# Editing a minibinder against a glyoxalase/fosfomycin resistance/dioxygenase domain-containing protein

The binder covers a surface of β-strands bordered by a short helix and several loops, where hydrophobic side chains lie among polar and charged ones. The target is a glyoxalase/fosfomycin resistance/dioxygenase domain-containing protein, and the minibinder has 63 residues. All structures and outcomes here are model predictions, plausible but untested by experiment.

Target sequence: MGTAGPDRSRDGPHRGAVPRDGKEPVVTAKAVTHLNFRGDAREALTFYRAAFGGDLTVVTYKDAGDVRDPAAADQVMFGQVSTADGPSVMAYDVPSDLPYHQGENAFFVSVRGETTEEITAYWERLAEDATVLRPLGAAPWAPLYGMLRDRFGVTWVLDVVSEYNA

Starting binder: SKTTEEILRRKLKAMAKAVAEMEKKGLKTKDFVDGFMAILERLYLLRNPGETEEFHKIIKRLQ

Edits always refer to the binder. Each design is made from, and compared with, the best so far, called the incumbent.

## G35A/F36V

G35A/F36V is a large predicted loss. In the incumbent, F36 on helix 2 rests against target V59, M77 and F78, while G35 grazes F78 and M90. The variant cannot be placed reliably. Valine may underfill the hydrophobic patch, or alanine may crowd it.

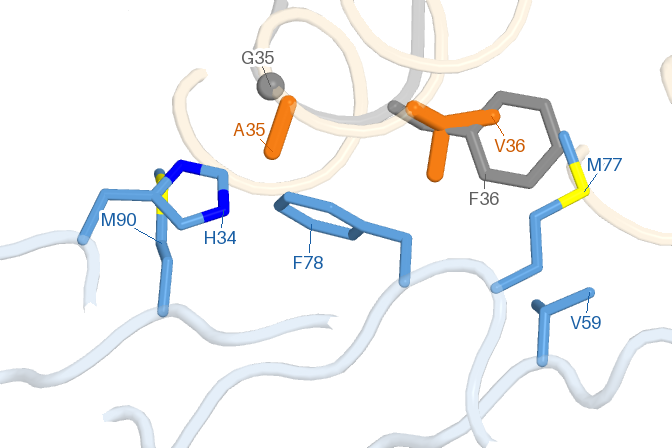
G35A/F36V laid onto the incumbent's pose near target V59, M77, F78 and M90, with old side chains gray, new ones orange and target residues blue. In every panel, a dashed line is a polar contact in that particular model; the text follows the consensus of the predictions, so the two can differ.

## R10L/K25R

R10L/K25R is predicted to be neutral. On helix 1, leucine brushes target A64 and G65 as arginine did, and R25 gives up a faint contact with target D55 and L56. Both positions appear peripheral in this pose.

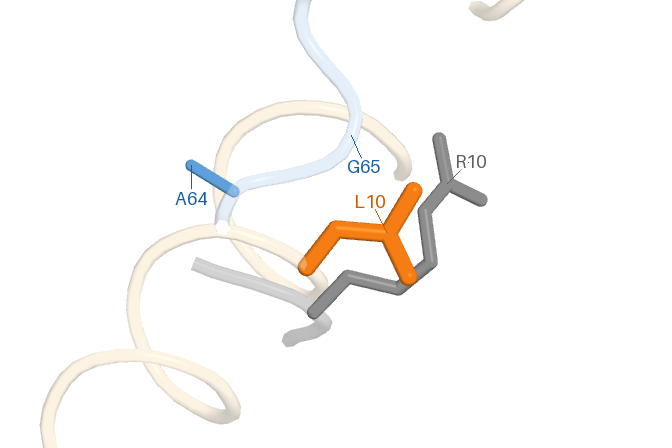
R10L beside target A64 and G65.

## A14L/D31E

A14L/D31E is far inferior by the score. A14 sits against D63 and A64 of the target's short helix, where leucine may not fit; D31 only skims target K30, Q80 and M90. No dependable pose emerges to check this.

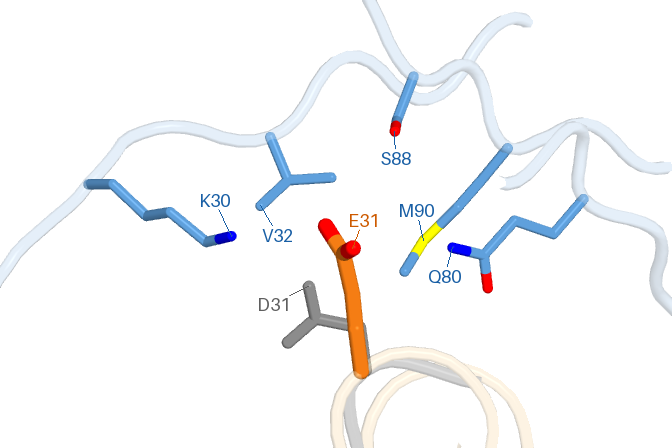
D31E near target K30, Q80 and M90.

## K25L/L43A

K25L/L43A is predicted to be strongly deleterious, and its pose is uncertain. K25 contributes little contact, whereas L43 on helix 2 leans on target P95. Shortening it plausibly removes useful hydrophobic packing.

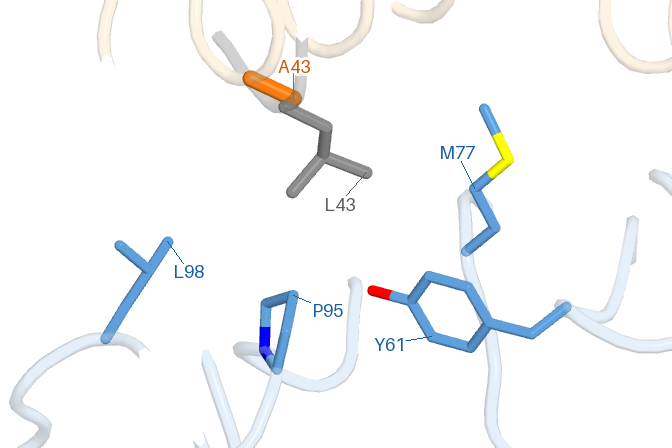
L43A near target M77, P95 and L98.

## K11I/L27V

K11I/L27V ties with the incumbent by the score. I11 keeps the packing on target A64, D66 and M77 but forfeits lysine's salt bridge to D66, and in the binder's loop V27 still meets target D55. Binder R47 also loses its bridge to D66, so these charge pairs seem dispensable. The starting design stays.

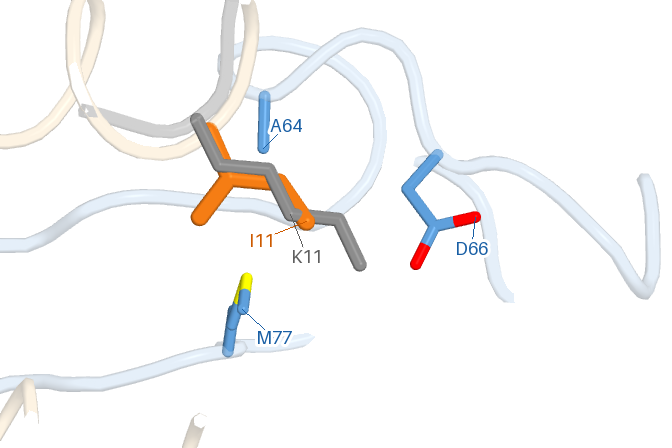
K11I beside target A64, D66 and M77.

## L27V/L43Y

L27V/L43Y is a predicted loss, with no reliable placement. Since L27V was tolerated alongside K11I, suspicion falls on the tyrosine, which may be too bulky for leucine's place against target P95.

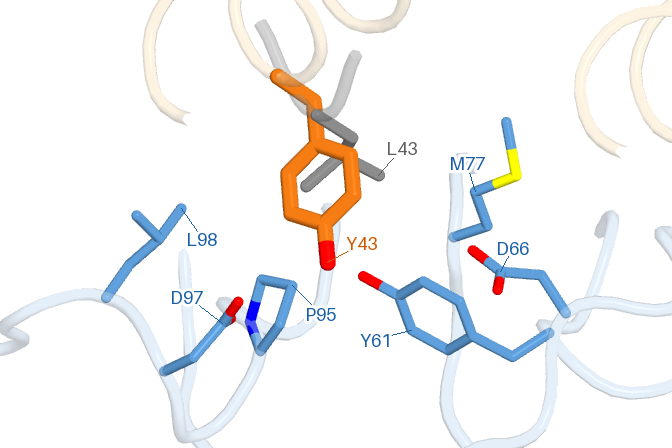
L43Y near target M77, P95 and L98.

## D31L/F32Y/I39F/L40I

D31L/F32Y/I39F/L40I is a large predicted loss. All four edits lie on helix 2, where F32 covers target T57, F78 and Q80, I39 meets H34, F78 and Y92, and L40 touches M77. Added bulk could disturb this central packing, but the pose is too uncertain to say.

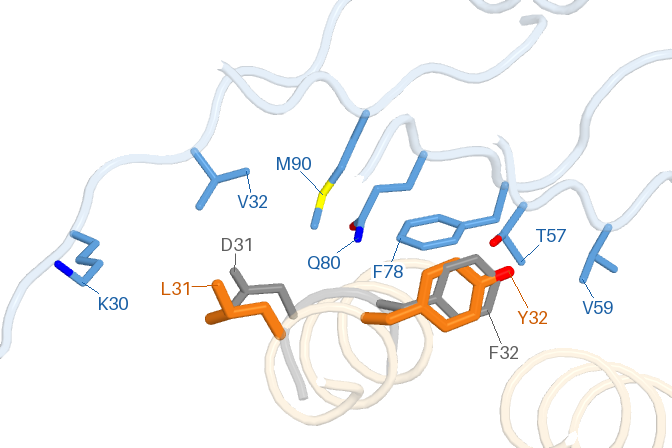
D31L and F32Y near target T57, F78, Q80 and M90.

## D31E/F32Y/L46F/R47E

D31E/F32Y/L46F/R47E is predicted to be strongly deleterious and yields no trustworthy pose. It again adds a hydroxyl to F32 and enlarges L46, which lies against target L98. It also makes R47, the salt-bridge partner of target D66, acidic, which could introduce repulsion.

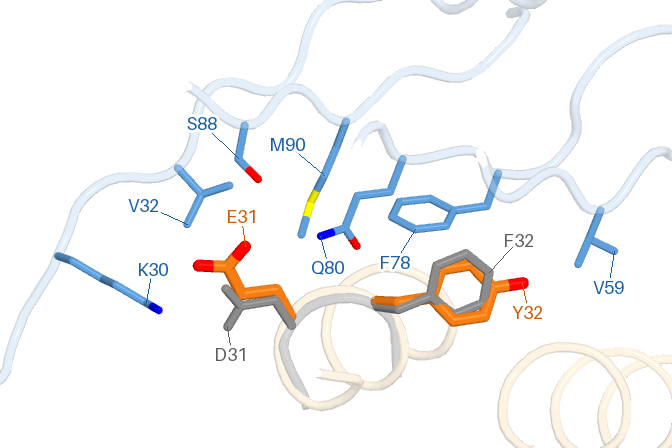
D31E and F32Y laid onto the incumbent's pose near target F78, Q80 and M90.

## R10Y/M22N/I39F/L40E

R10Y/M22N/I39F/L40E is far inferior by the score, its placement unresolved. Beyond the edit at peripheral R10, it shortens the side chain covering target T57, puts a ring near target F78 and Y92, and brings a charge toward target M77. Any of these might be costly.

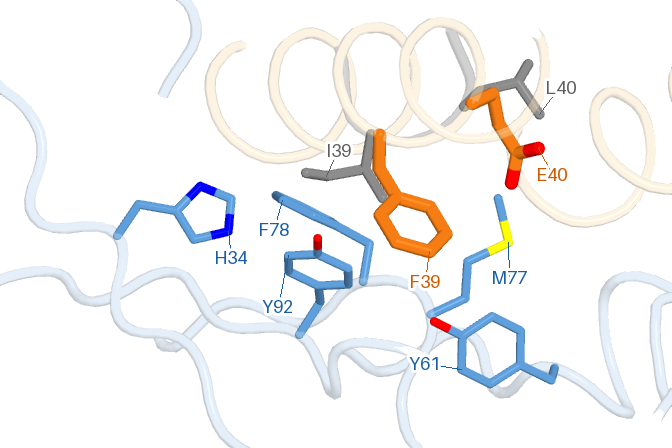
I39F and L40E laid onto the incumbent's pose near target H34, M77, F78 and Y92.

## A18K/M22R/K25L/R47N

A18K/M22R/K25L/R47N brings a large predicted loss and no settled pose. A18 and M22 face the target strand carrying T57 and V59, which may not accommodate long, charged replacements. R47N also removes the charge paired with target D66. The effects cannot be separated.

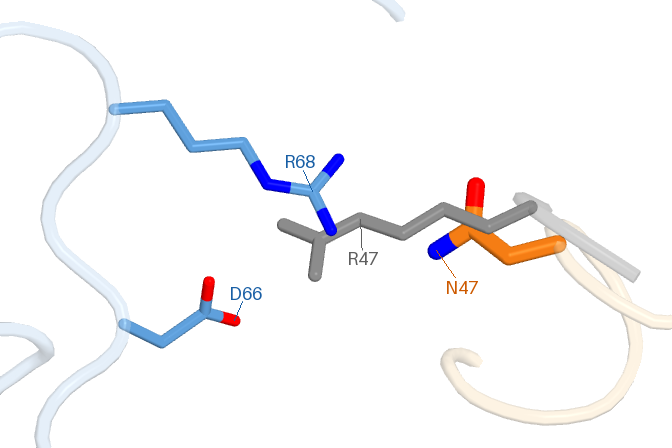
R47N near target D66 and R68.

## T3I/D31E/I39Q/R47Y

T3I/D31E/I39Q/R47Y is a predicted gain and becomes the incumbent. R47 paired with target D66 but lay near the like-charged R68; Y47 instead packs against R68, D97 and L98 and hydrogen-bonds to D97. The longer E31 reaches target Q80 with a hydrogen bond and lies against M90. Q39 retains packing on target F78 and Y92 and bonds to the M77 backbone.

Previously without steady contact, position 3 now grazes target D66 and R68, and the backbone of binder S1 and K2 bonds to R68. No single edit can be credited, although the earlier losses containing D31E now seem more attributable to its companions.

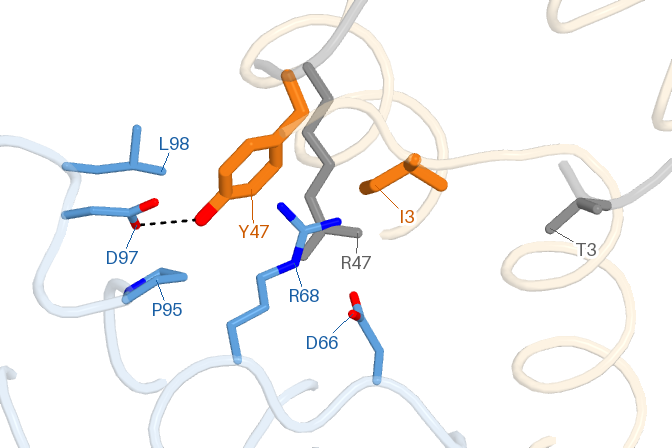
T3I and R47Y near target D66, R68, D97 and L98.

## R10K/M22Q

R10K/M22Q is inferior by the score. In this incumbent, R10 hydrogen-bonds to the backbone of target G65, while lysine merely rests there. Q22 trades methionine's packing on target T57 for hydrogen bonds to T57 and Q80, and binder K2 and F32 lose backbone bonds. The new polar contacts apparently do not compensate.

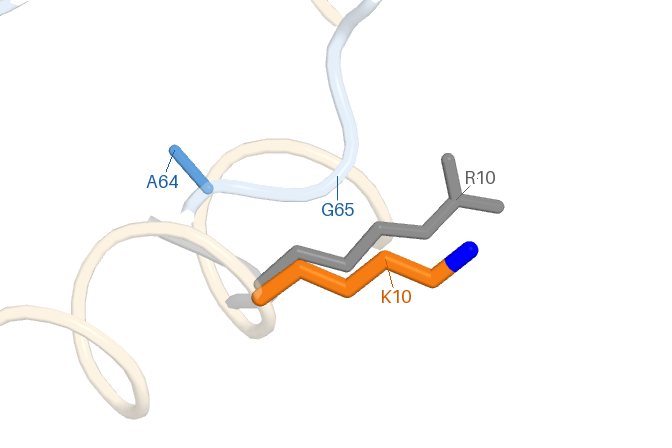
R10K beside target A64 and G65.

## K11T/L40A

K11T/L40A is predicted to be beneficial and is carried forward. Threonine abandons the salt bridge to target D66 but hydrogen-bonds to the A64 backbone, with a main-chain bond to A64 as well. A40, like L40 in the incumbent, hardly reaches target M77, against which binder Q39 now packs. Smaller side chains may let the helices settle better, although R10 loses its bond to target G65.

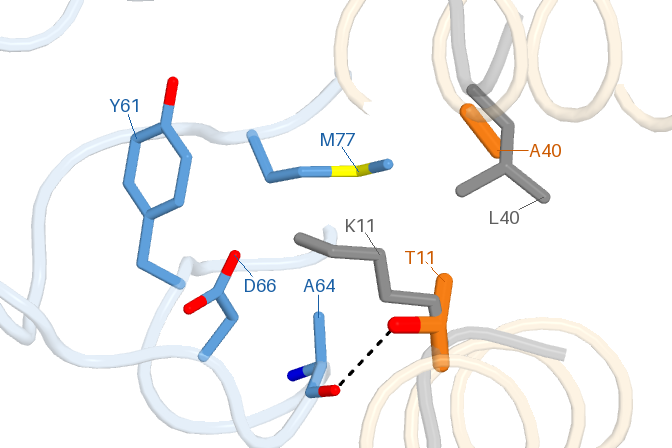
K11T/L40A near target A64, D66 and M77.

## R10K/L46Q

R10K/L46Q is superior by the score and takes over as incumbent. K10 lies against target G65 and Q46 against L98, as their predecessors did. Arginine no longer has a hydrogen bond to lose, which may make R10K cheaper here. Binder Y47 firms up its contact with L98, but the contacts otherwise leave the gain unexplained.

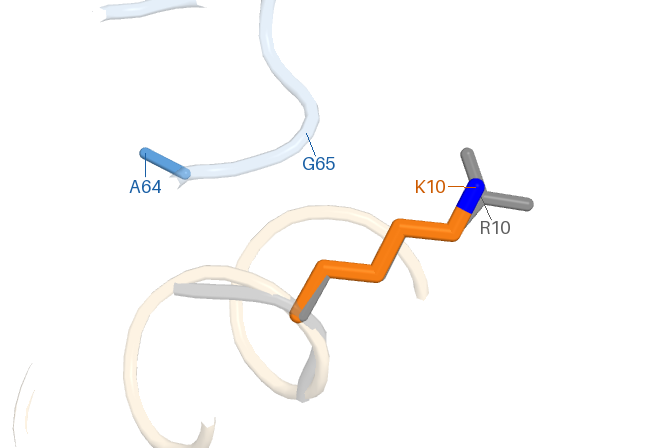
R10K beside target A64 and G65.

## R42H/Y47D

R42H/Y47D is predicted to be deleterious. Position 42, which only brushed target H34, gains a hydrogen bond to Y92. D47 forms a salt bridge with target R68 but sits near the like-charged D97 and gives up tyrosine's packing, while binder S1 loses its bond to R68. A charge between oppositely charged neighbours seems a poor substitute for the ring.

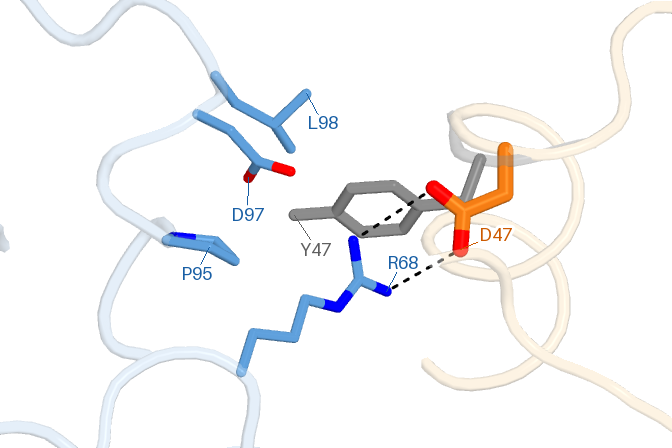
Y47D near target R68, D97 and L98.

## G35Y/F36M

G35Y/F36M is a large predicted loss. Y35 makes new packing against target H34, F78 and M90, but M36 keeps only F78, losing V59 and M77. Binder Q39 also leaves M77, while T11 and M15 reach F78. This suggests a shifted interface whose new contacts fail to replace the old.

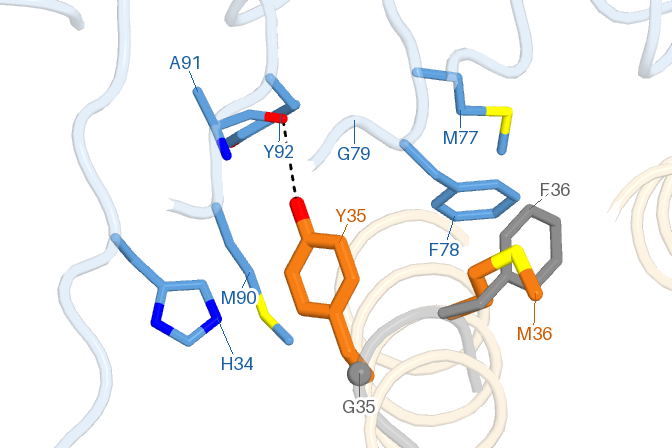
G35Y/F36M near target H34, M77, F78 and M90.

## The best design and what the target asks of a binder

The best design carries T3I/R10K/K11T/D31E/I39Q/L40A/L46Q/R47Y. It is far superior to the start by the score, and its interface is predicted with confidence.

Final binder: SKITEEILRKTLKAMAKAVAEMEKKGLKTKEFVDGFMAQAERLYLQYNPGETEEFHKIIKRLQ

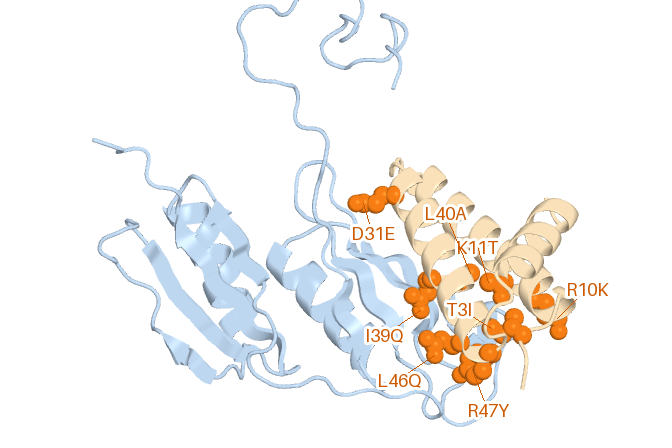
The final complex, with the target pale blue, the binder pale orange and side chains that differ from the start as orange spheres.

The predictions favor a hydrophobic core on helix 2: F32 and F36 over the target strands around V59, M77 and F78, and L43 against target M77 and P95. Binder Q39 suits the site beside target F78 and Y92. Neutral side chains that both pack and hydrogen-bond suit the margins, with binder Y47 at target R68, D97 and L98, and T11 at target A64. On helix 1, the predictions favor a small A14 against target D63 and a nonpolar M22 over T57.

Because edits came in groups, the cautions are inferences. The predictions argue against replacing F32 or F36, enlarging A14 or G35, resizing L43, placing phenylalanine at 39, making 22 polar or making 47 acidic. Salt bridges to target D66 appear not to be worth preserving at the expense of fit.